User: The target is the ribosomal processing cysteine protease Prp from Eubacteriales: MIRVTIMQDSLGEPVGFVTEGHAEYAEAGRDIICAAVSVLVLNAVNSVEQFTEDGFQAEQEQESGKIRFHFTEEPSVSGRLLIRSMILGLEQIQEEYGTDYLRLQFEEV
The starting binder is a nanobody, numbered sequentially rather than by an antibody scheme: QVQLQESGGGLVQPGGSLRLSCAASGSTVSNYAMGWYRQPPGKQREWVATIWGWGFPDYADSVKGRFAISRDNAKNTVYLQMNDLKPEDTAVYYCNARKLGRESWGQGTQVTVSS

Modelled complex:
């Protein structure tokens, strides 16, 4: 099961996220879900880097494959949109396949 | 404005190794997605590898497990370590820096893999 925690400000705007976990058992369709989540997350980080001037920190933990991301300053409209686009895709995966494979959760910071 | 200069190309036998270097000036390599591309004889230029500004490496399927991209921020240089070279790896290799829809390219370095 993959867990994605979205950190939100007091206005509900995303300011960071952490991904955790991996497929615990290889079954038909589970490799595709892990790949889809990975593409969505990496594309969001890379798009913030490539298409905005927003300050952020991101890293992938070597052993776990965990990705941490957070804006280090007030994000631009474009930076927020790119992260919301990632969230939309993750919500669609969770709705289609259920929370046994992907659990998206939100925390106020 | 970043300027790029490749080096390290040459003639090598199949199964051999080469290390390409891309020295940058005018800006810091960690501000960019730094990439390697290659143009084989008579073919279109194709993507080989990228190291993103935040440090994440990515590879074309044809080179995974054989090539490794890395970055030395102190030397402002990006490397492509090429192992287990094959004749189909013969190409002119170009370094690329990309940010905000803009690209900078080096002049290229020739790699020839031949018996």
């Amino acid at each position: 099961m993959i867990r994605v925690t979205i950190m939100q400000d007091s206005l509900g705007e995303p300011v960071g996220f952490v991904t955790e976990g991996h497929a615990e058992y290889a079954e038909a369709g589970r490799d595709i879900i892990c790949a889809a989540v990975s593409v969505l997350v990496l594309n969001a980080v890379n798009s913030v880097e490539q298409f905005t001037e927003d300050g952020f920190q991101a890293e992938q933990e070597q052993e776990s494959g965990k990705i941490r991301f957070h804006f280090t300053e007030e994000p631009s409209v474009s930076g927020r949109l790119l992260i919301r686009s990632m969230i939309l895709g993750l919500e669609q995966i969770q709705e289609e396949y259920g929370t046994d494979y992907l659990r998206l959760q939100f925390e106020e910071v | 404005q970043v300027q790029l200069q490749e080096s390290g190309g040459g003639l090598v036998q199949p199964g051999g190794s080469l290390r390409l270097s891309c020295a940058a000036s005018g800006s810091t390599v960690s501000n960019y997605a730094m990439g390697w591309y290659r143009q084989p004889p008579g073919k279109q230029r194709e993507w080989v590898a990228t190291i993103w500004g935040w440090g994440f490496p990515d590879y074309a399927d044809s080179v995974k497990g054989r090539f490794a991209i890395s970055r030395d921020n102190a030397k402002n240089t990006v490397y492509l370590q090429m192992n287990d070279l094959k004749p189909e790896d013969t190409a002119v290799y170009y370094c690329n820096a990309r940010k905000l829809g803009r690209e900078s390219w080096g002049q290229g370095t020739q790699v020839t893999v031949s018996s």
Where does it sit?

Reply: Its CDR2 and CDR3 loops cover the target's helix residues L42, V45, N46, E49, Q50 and F51 and strand residues F56, A58, E59 and Q60, beside a loop carrying T52 and E53. All structures and binding effects here come from computation, not measurement. Each trial is compared with the parent, the best design so far.

User: What does W52L do? The binder's W52, in CDR2, rests against the target's N46, E49 and Q50.

Reply: Predicted binding is far weaker, and the binder has no reliable placement. Leucine probably covers too little of the helix that the broad tryptophan ring spans.

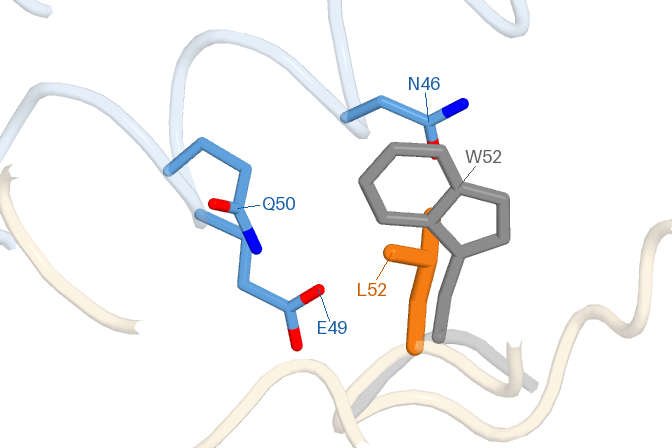
W52L beside the target's N46, E49 and Q50, with the old side chain gray, the new one orange and target residues blue. Here and below, any dashes link polar atoms that lie close in one sampled model; the discussion ignores those that don't recur across predictions.

User: How about R98F+G101D in CDR3? The binder's R98 hydrogen-bonds to the target's Q50 through backbone and side chain, while G101 only grazes it.

Reply: The modelled interface deteriorates sharply, leaving the pose uncertain. Phenylalanine cannot make arginine's side-chain bond, and aspartate may restrict the loop, but their effects cannot be separated.

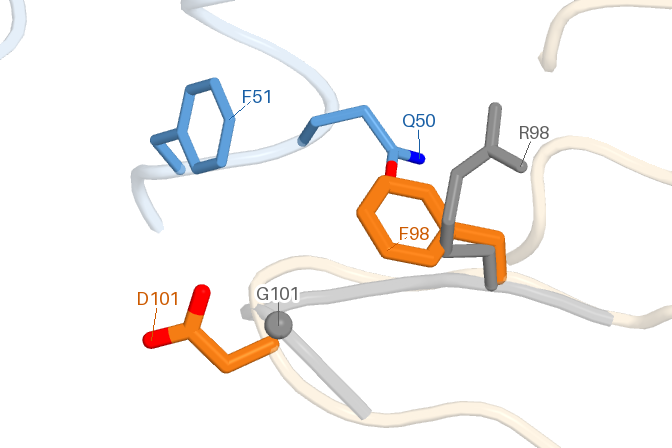
R98F+G101D laid onto the parent's pose, with the target's Q50 and F51.

User: And W52H, replacing the ring that lies on the target's N46, E49 and Q50?

Reply: It is computed to be strongly unfavorable, with no trustworthy pose. Histidine is aromatic but smaller and more polar, so a ring alone seems insufficient.

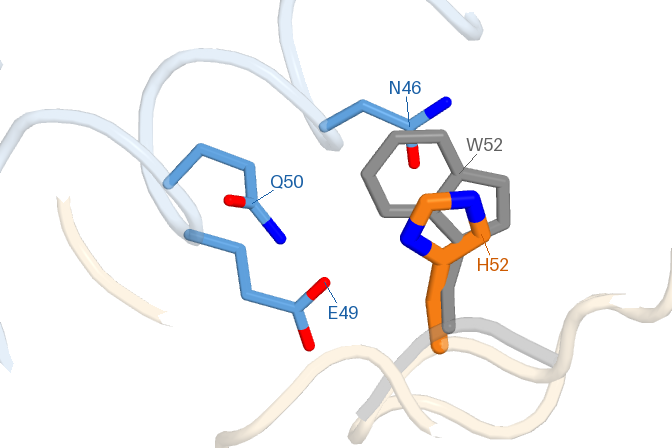
W52H with the target's N46, E49 and Q50.

User: The binder's A33, in CDR1, just brushes the target's E49 and Q50. What happens with A33H?

Reply: The variant is far inferior by the score. Histidine brushes the same residues, so the contacts do not explain the loss. It may crowd neighboring binder side chains.

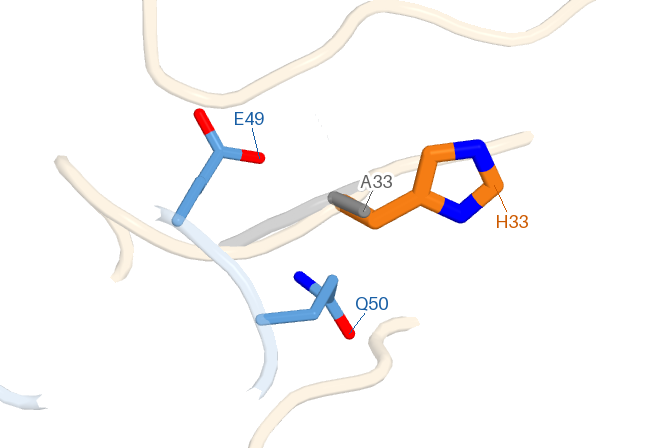
A33H near the target's E49 and Q50.

User: What about L100K in CDR3? The binder's L100 leans on the target's F51 and shares a backbone-to-backbone hydrogen bond with Q50.

Reply: This design is predicted to bind more tightly and becomes the parent. Lysine keeps the backbone bond and trades F51 for the target's E53, lying against it and forming a salt bridge. That charge pairing plausibly outweighs the lost hydrophobic contact.

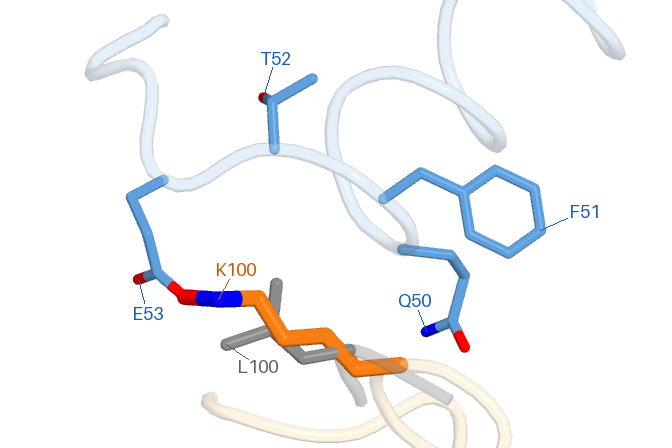
L100K with the target's Q50, F51, T52 and E53.

User: How does W52L+F56E fare? The binder's W52 covers the target's N46, E49 and Q50, and the binder's F56 meets the target's L42 and Q60.

Reply: Predicted binding is much weaker, with no dependable pose. W52L was already costly alone, so glutamate's share is unknown, though a charge should suit the target's L42 poorly.

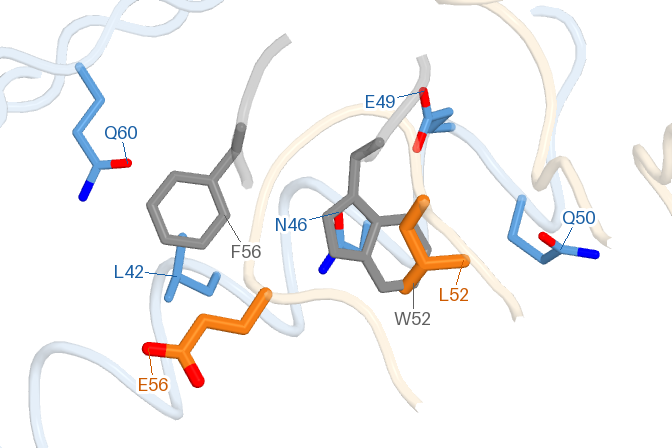
W52L+F56E with the target's L42, N46, E49, Q50 and Q60.

User: And F56T alone, changing the binder's ring against the target's L42 and Q60?

Reply: The modelled interface deteriorates greatly, and the binder cannot be placed with confidence. Threonine is probably too short and polar to cover that leucine.

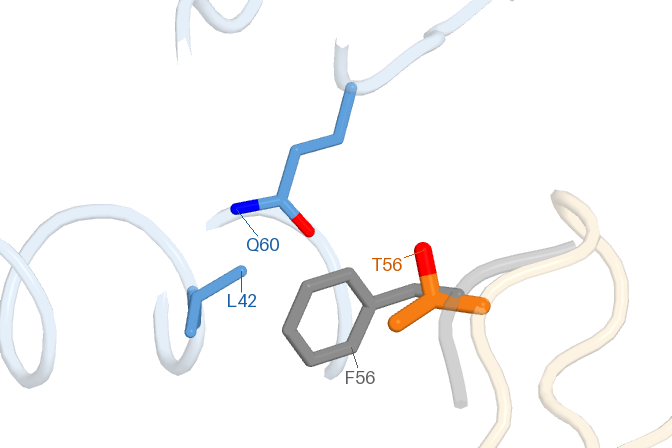
F56T with the target's L42 and Q60.

User: What of A33V+K99L? In this parent, the binder's A33 and its CDR3 residue K99 both touch the target's E49 and Q50 only lightly.

Reply: The pair is computed to be highly unfavorable, and the pose is unresolved. Valine adds bulk, while leucine removes a positive charge near an acidic patch. Either could be responsible.

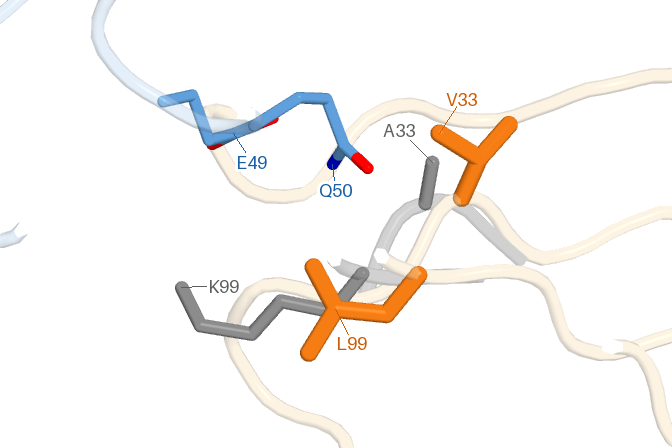
A33V+K99L near the target's E49 and Q50.

User: How about W52Y+G53R? The binder's W52 lies on the target's N46, E49 and Q50, and G53's backbone hydrogen-bonds to E49.

Reply: It is predicted to bind more weakly. Tyrosine keeps tryptophan's partners, and arginine keeps the backbone bond while pressing against E49. However, the binder's R98 and K100 lose their backbone bonds to the target's Q50, suggesting that this CDR2 change unsettles CDR3.

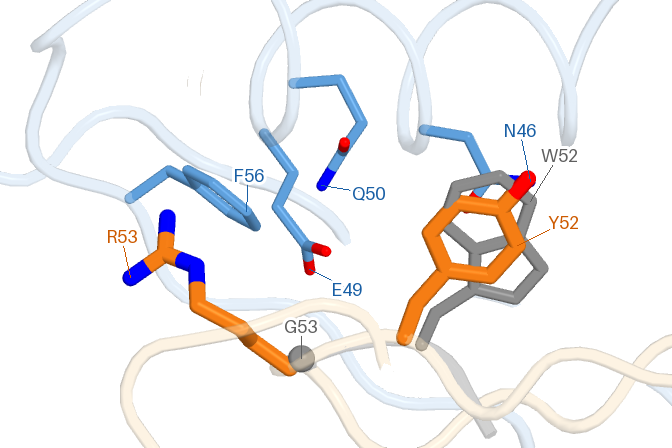
W52Y+G53R with the target's N46, E49, Q50 and F56.

User: And K100T? The binder's K100 has a backbone bond to the target's Q50 and a salt bridge to E53.

Reply: The replacement is inferior by the score. Threonine still hydrogen-bonds to Q50 but loses E53. As with leucine, the missing positive charge is the likely shortcoming.

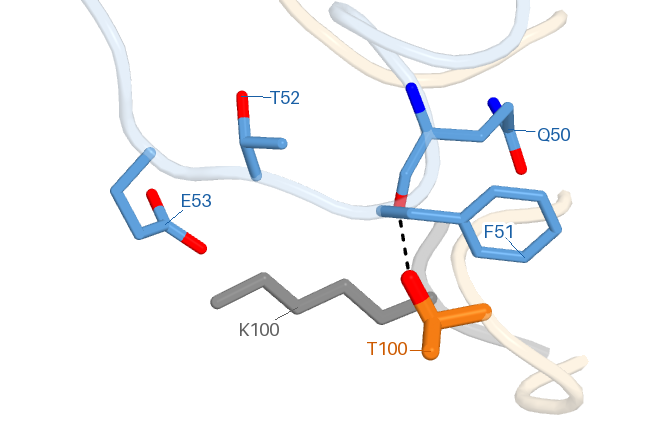
K100T with the target's Q50, F51, T52 and E53.

User: What does A33F+R98Y do? The binder's A33 skims the target's E49 and Q50, and R98's backbone bonds to Q50.

Reply: Predicted binding is far weaker, and no convincing pose emerges. Two added rings may crowd the area around Q50, though neither replacement is tested alone.

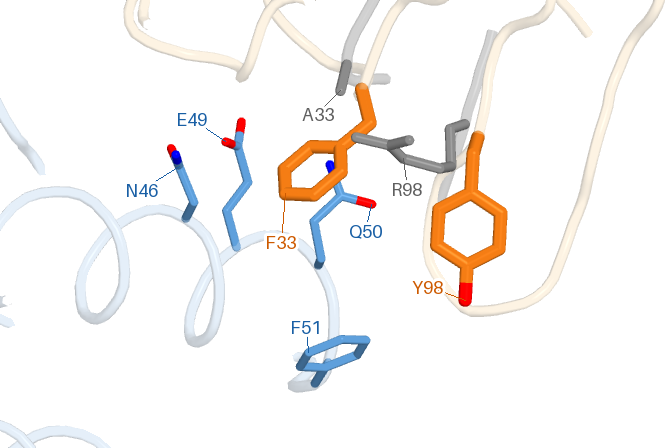
A33F+R98Y with the target's N46, E49, Q50 and F51.

User: What about P57L+D58E in the binder's CDR2? Neither original residue touches the target consistently.

Reply: The modelled interface improves, and this becomes the parent, with L100K retained. The new residues make no lasting target contact either, so contacts offer no explanation. Perhaps the loop presents its aromatic side chains better, but neither replacement can be credited individually.

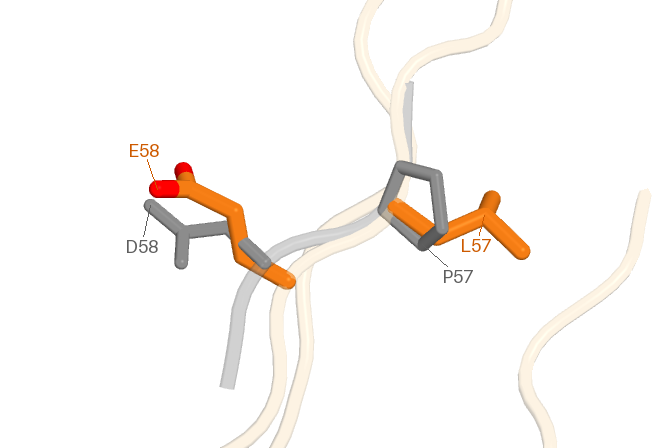
P57L+D58E, with no target residue close enough to be drawn.

User: And A33Y+W54L? The binder's A33 grazes the target's E49 and Q50. Its W54 nestles against the target's L42, V45, F56, A58 and E59, bonding to N46 and, by its backbone, to E49.

Reply: The pair is far inferior by the score, with no reliable placement. Leucine lacks tryptophan's breadth and its ring hydrogen-bond donor, a plausible cause. Yet A33H was costly alone, so tyrosine there may contribute too.

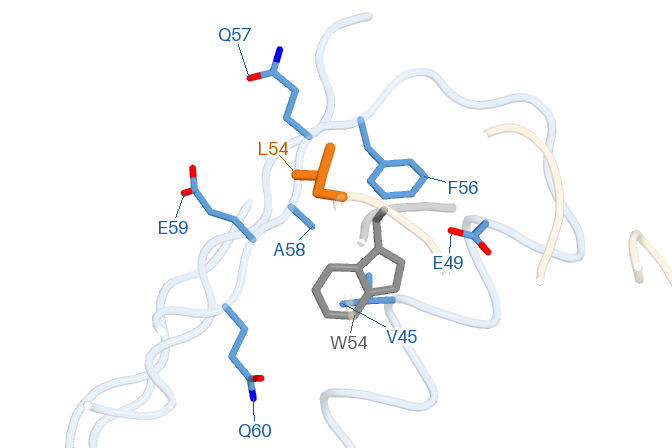
W54L laid onto the parent's pose, with the target's V45, E49, F56, Q57, A58, E59 and Q60.

User: How does G53I+K99R fare? The binder's G53 backbone bonds to the target's E49, and in this parent K99 bonds to E49's backbone.

Reply: Predicted binding is weaker. Isoleucine keeps the backbone bond and adds contact with E49, but arginine loses lysine's bond and only brushes the target's Q50 and E53. That lost bond may matter, as may the bulk at binder position 53.

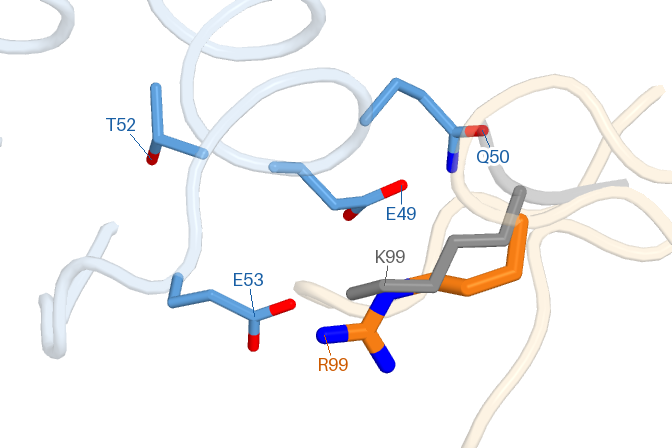
K99R with the target's E49, Q50, T52 and E53.

User: What about Y32N+W52L? The binder's Y32, in CDR1, has slight contact with the target's E49, while W52 spans N46, E49 and Q50.

Reply: It is computed to be very unfavorable, and the pose is uncertain. W52L alone could account for that, so little can be learned about Y32N.

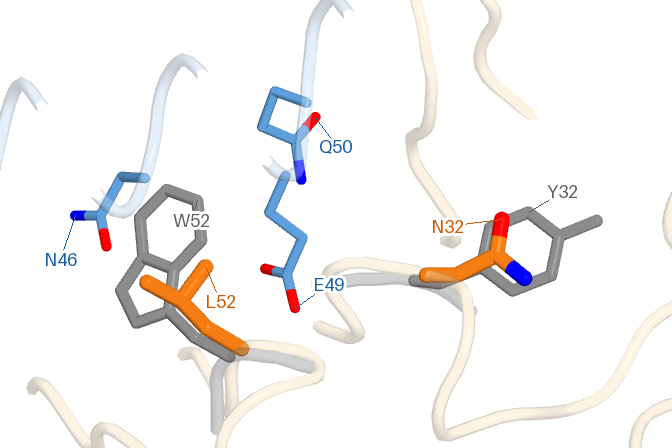
Y32N+W52L with the target's N46, E49 and Q50.

User: And W52S+G53Y? These change the binder's ring on the target's N46, E49 and Q50, and the glycine whose backbone bonds to E49.

Reply: The variant is predicted to bind far more weakly, without a credible pose. Serine gives up most of the ring's surface, and tyrosine next door apparently cannot make up for it.

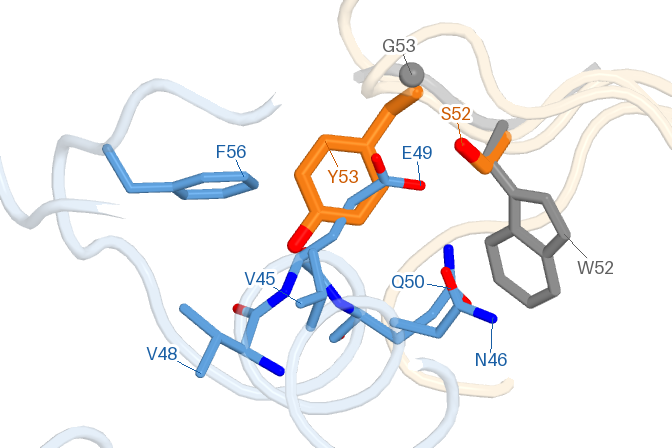
W52S+G53Y laid onto the parent's pose, with the target's V45, N46, V48, E49, Q50 and F56.

User: Which design is best overall?

Reply: The one carrying P57L+D58E+L100K, which has a confidently modelled interface and is far superior to the start by the score: QVQLQESGGGLVQPGGSLRLSCAASGSTVSNYAMGWYRQPPGKQREWVATIWGWGFLEYADSVKGRFAISRDNAKNTVYLQMNDLKPEDTAVYYCNARKKGRESWGQGTQVTVSS

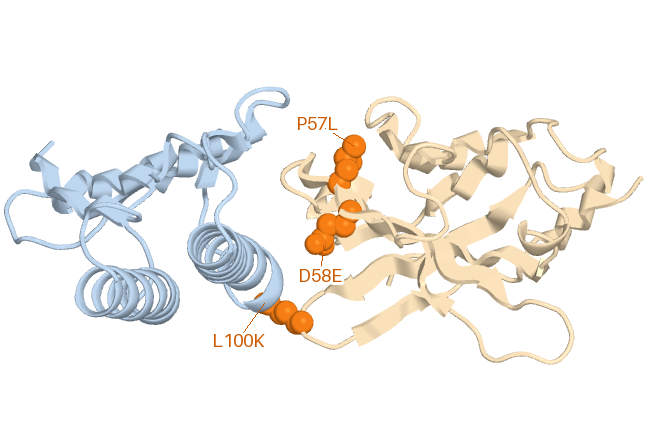
The final complex, with the target pale blue, the binder pale orange and side chains that differ from the start as orange spheres.

User: What does this target want from a binder?

Reply: The predictions favor large aromatic side chains in CDR2: W52 over the target's N46, E49 and Q50, W54 between its helix and strand, and the binder's F56 against the target's L42 and Q60. Single replacements support binder positions 52 and 56, while the case for W54 rests mainly on its contacts.

In CDR3, they favor lysine at 100 to pair with the target's E53, along with hydrogen bonds from the binder's R98 and K100 backbones to the target's Q50 and from K99 to E49's backbone. The binder's L57 and E58 are favored together, for unclear reasons.

They argue against smaller side chains at binder positions 52 and 56, an uncharged one at 100, and added bulk at 33. Keeping the binder's G53, R98 and K99 also looks prudent, although these were replaced only in pairs with other changes.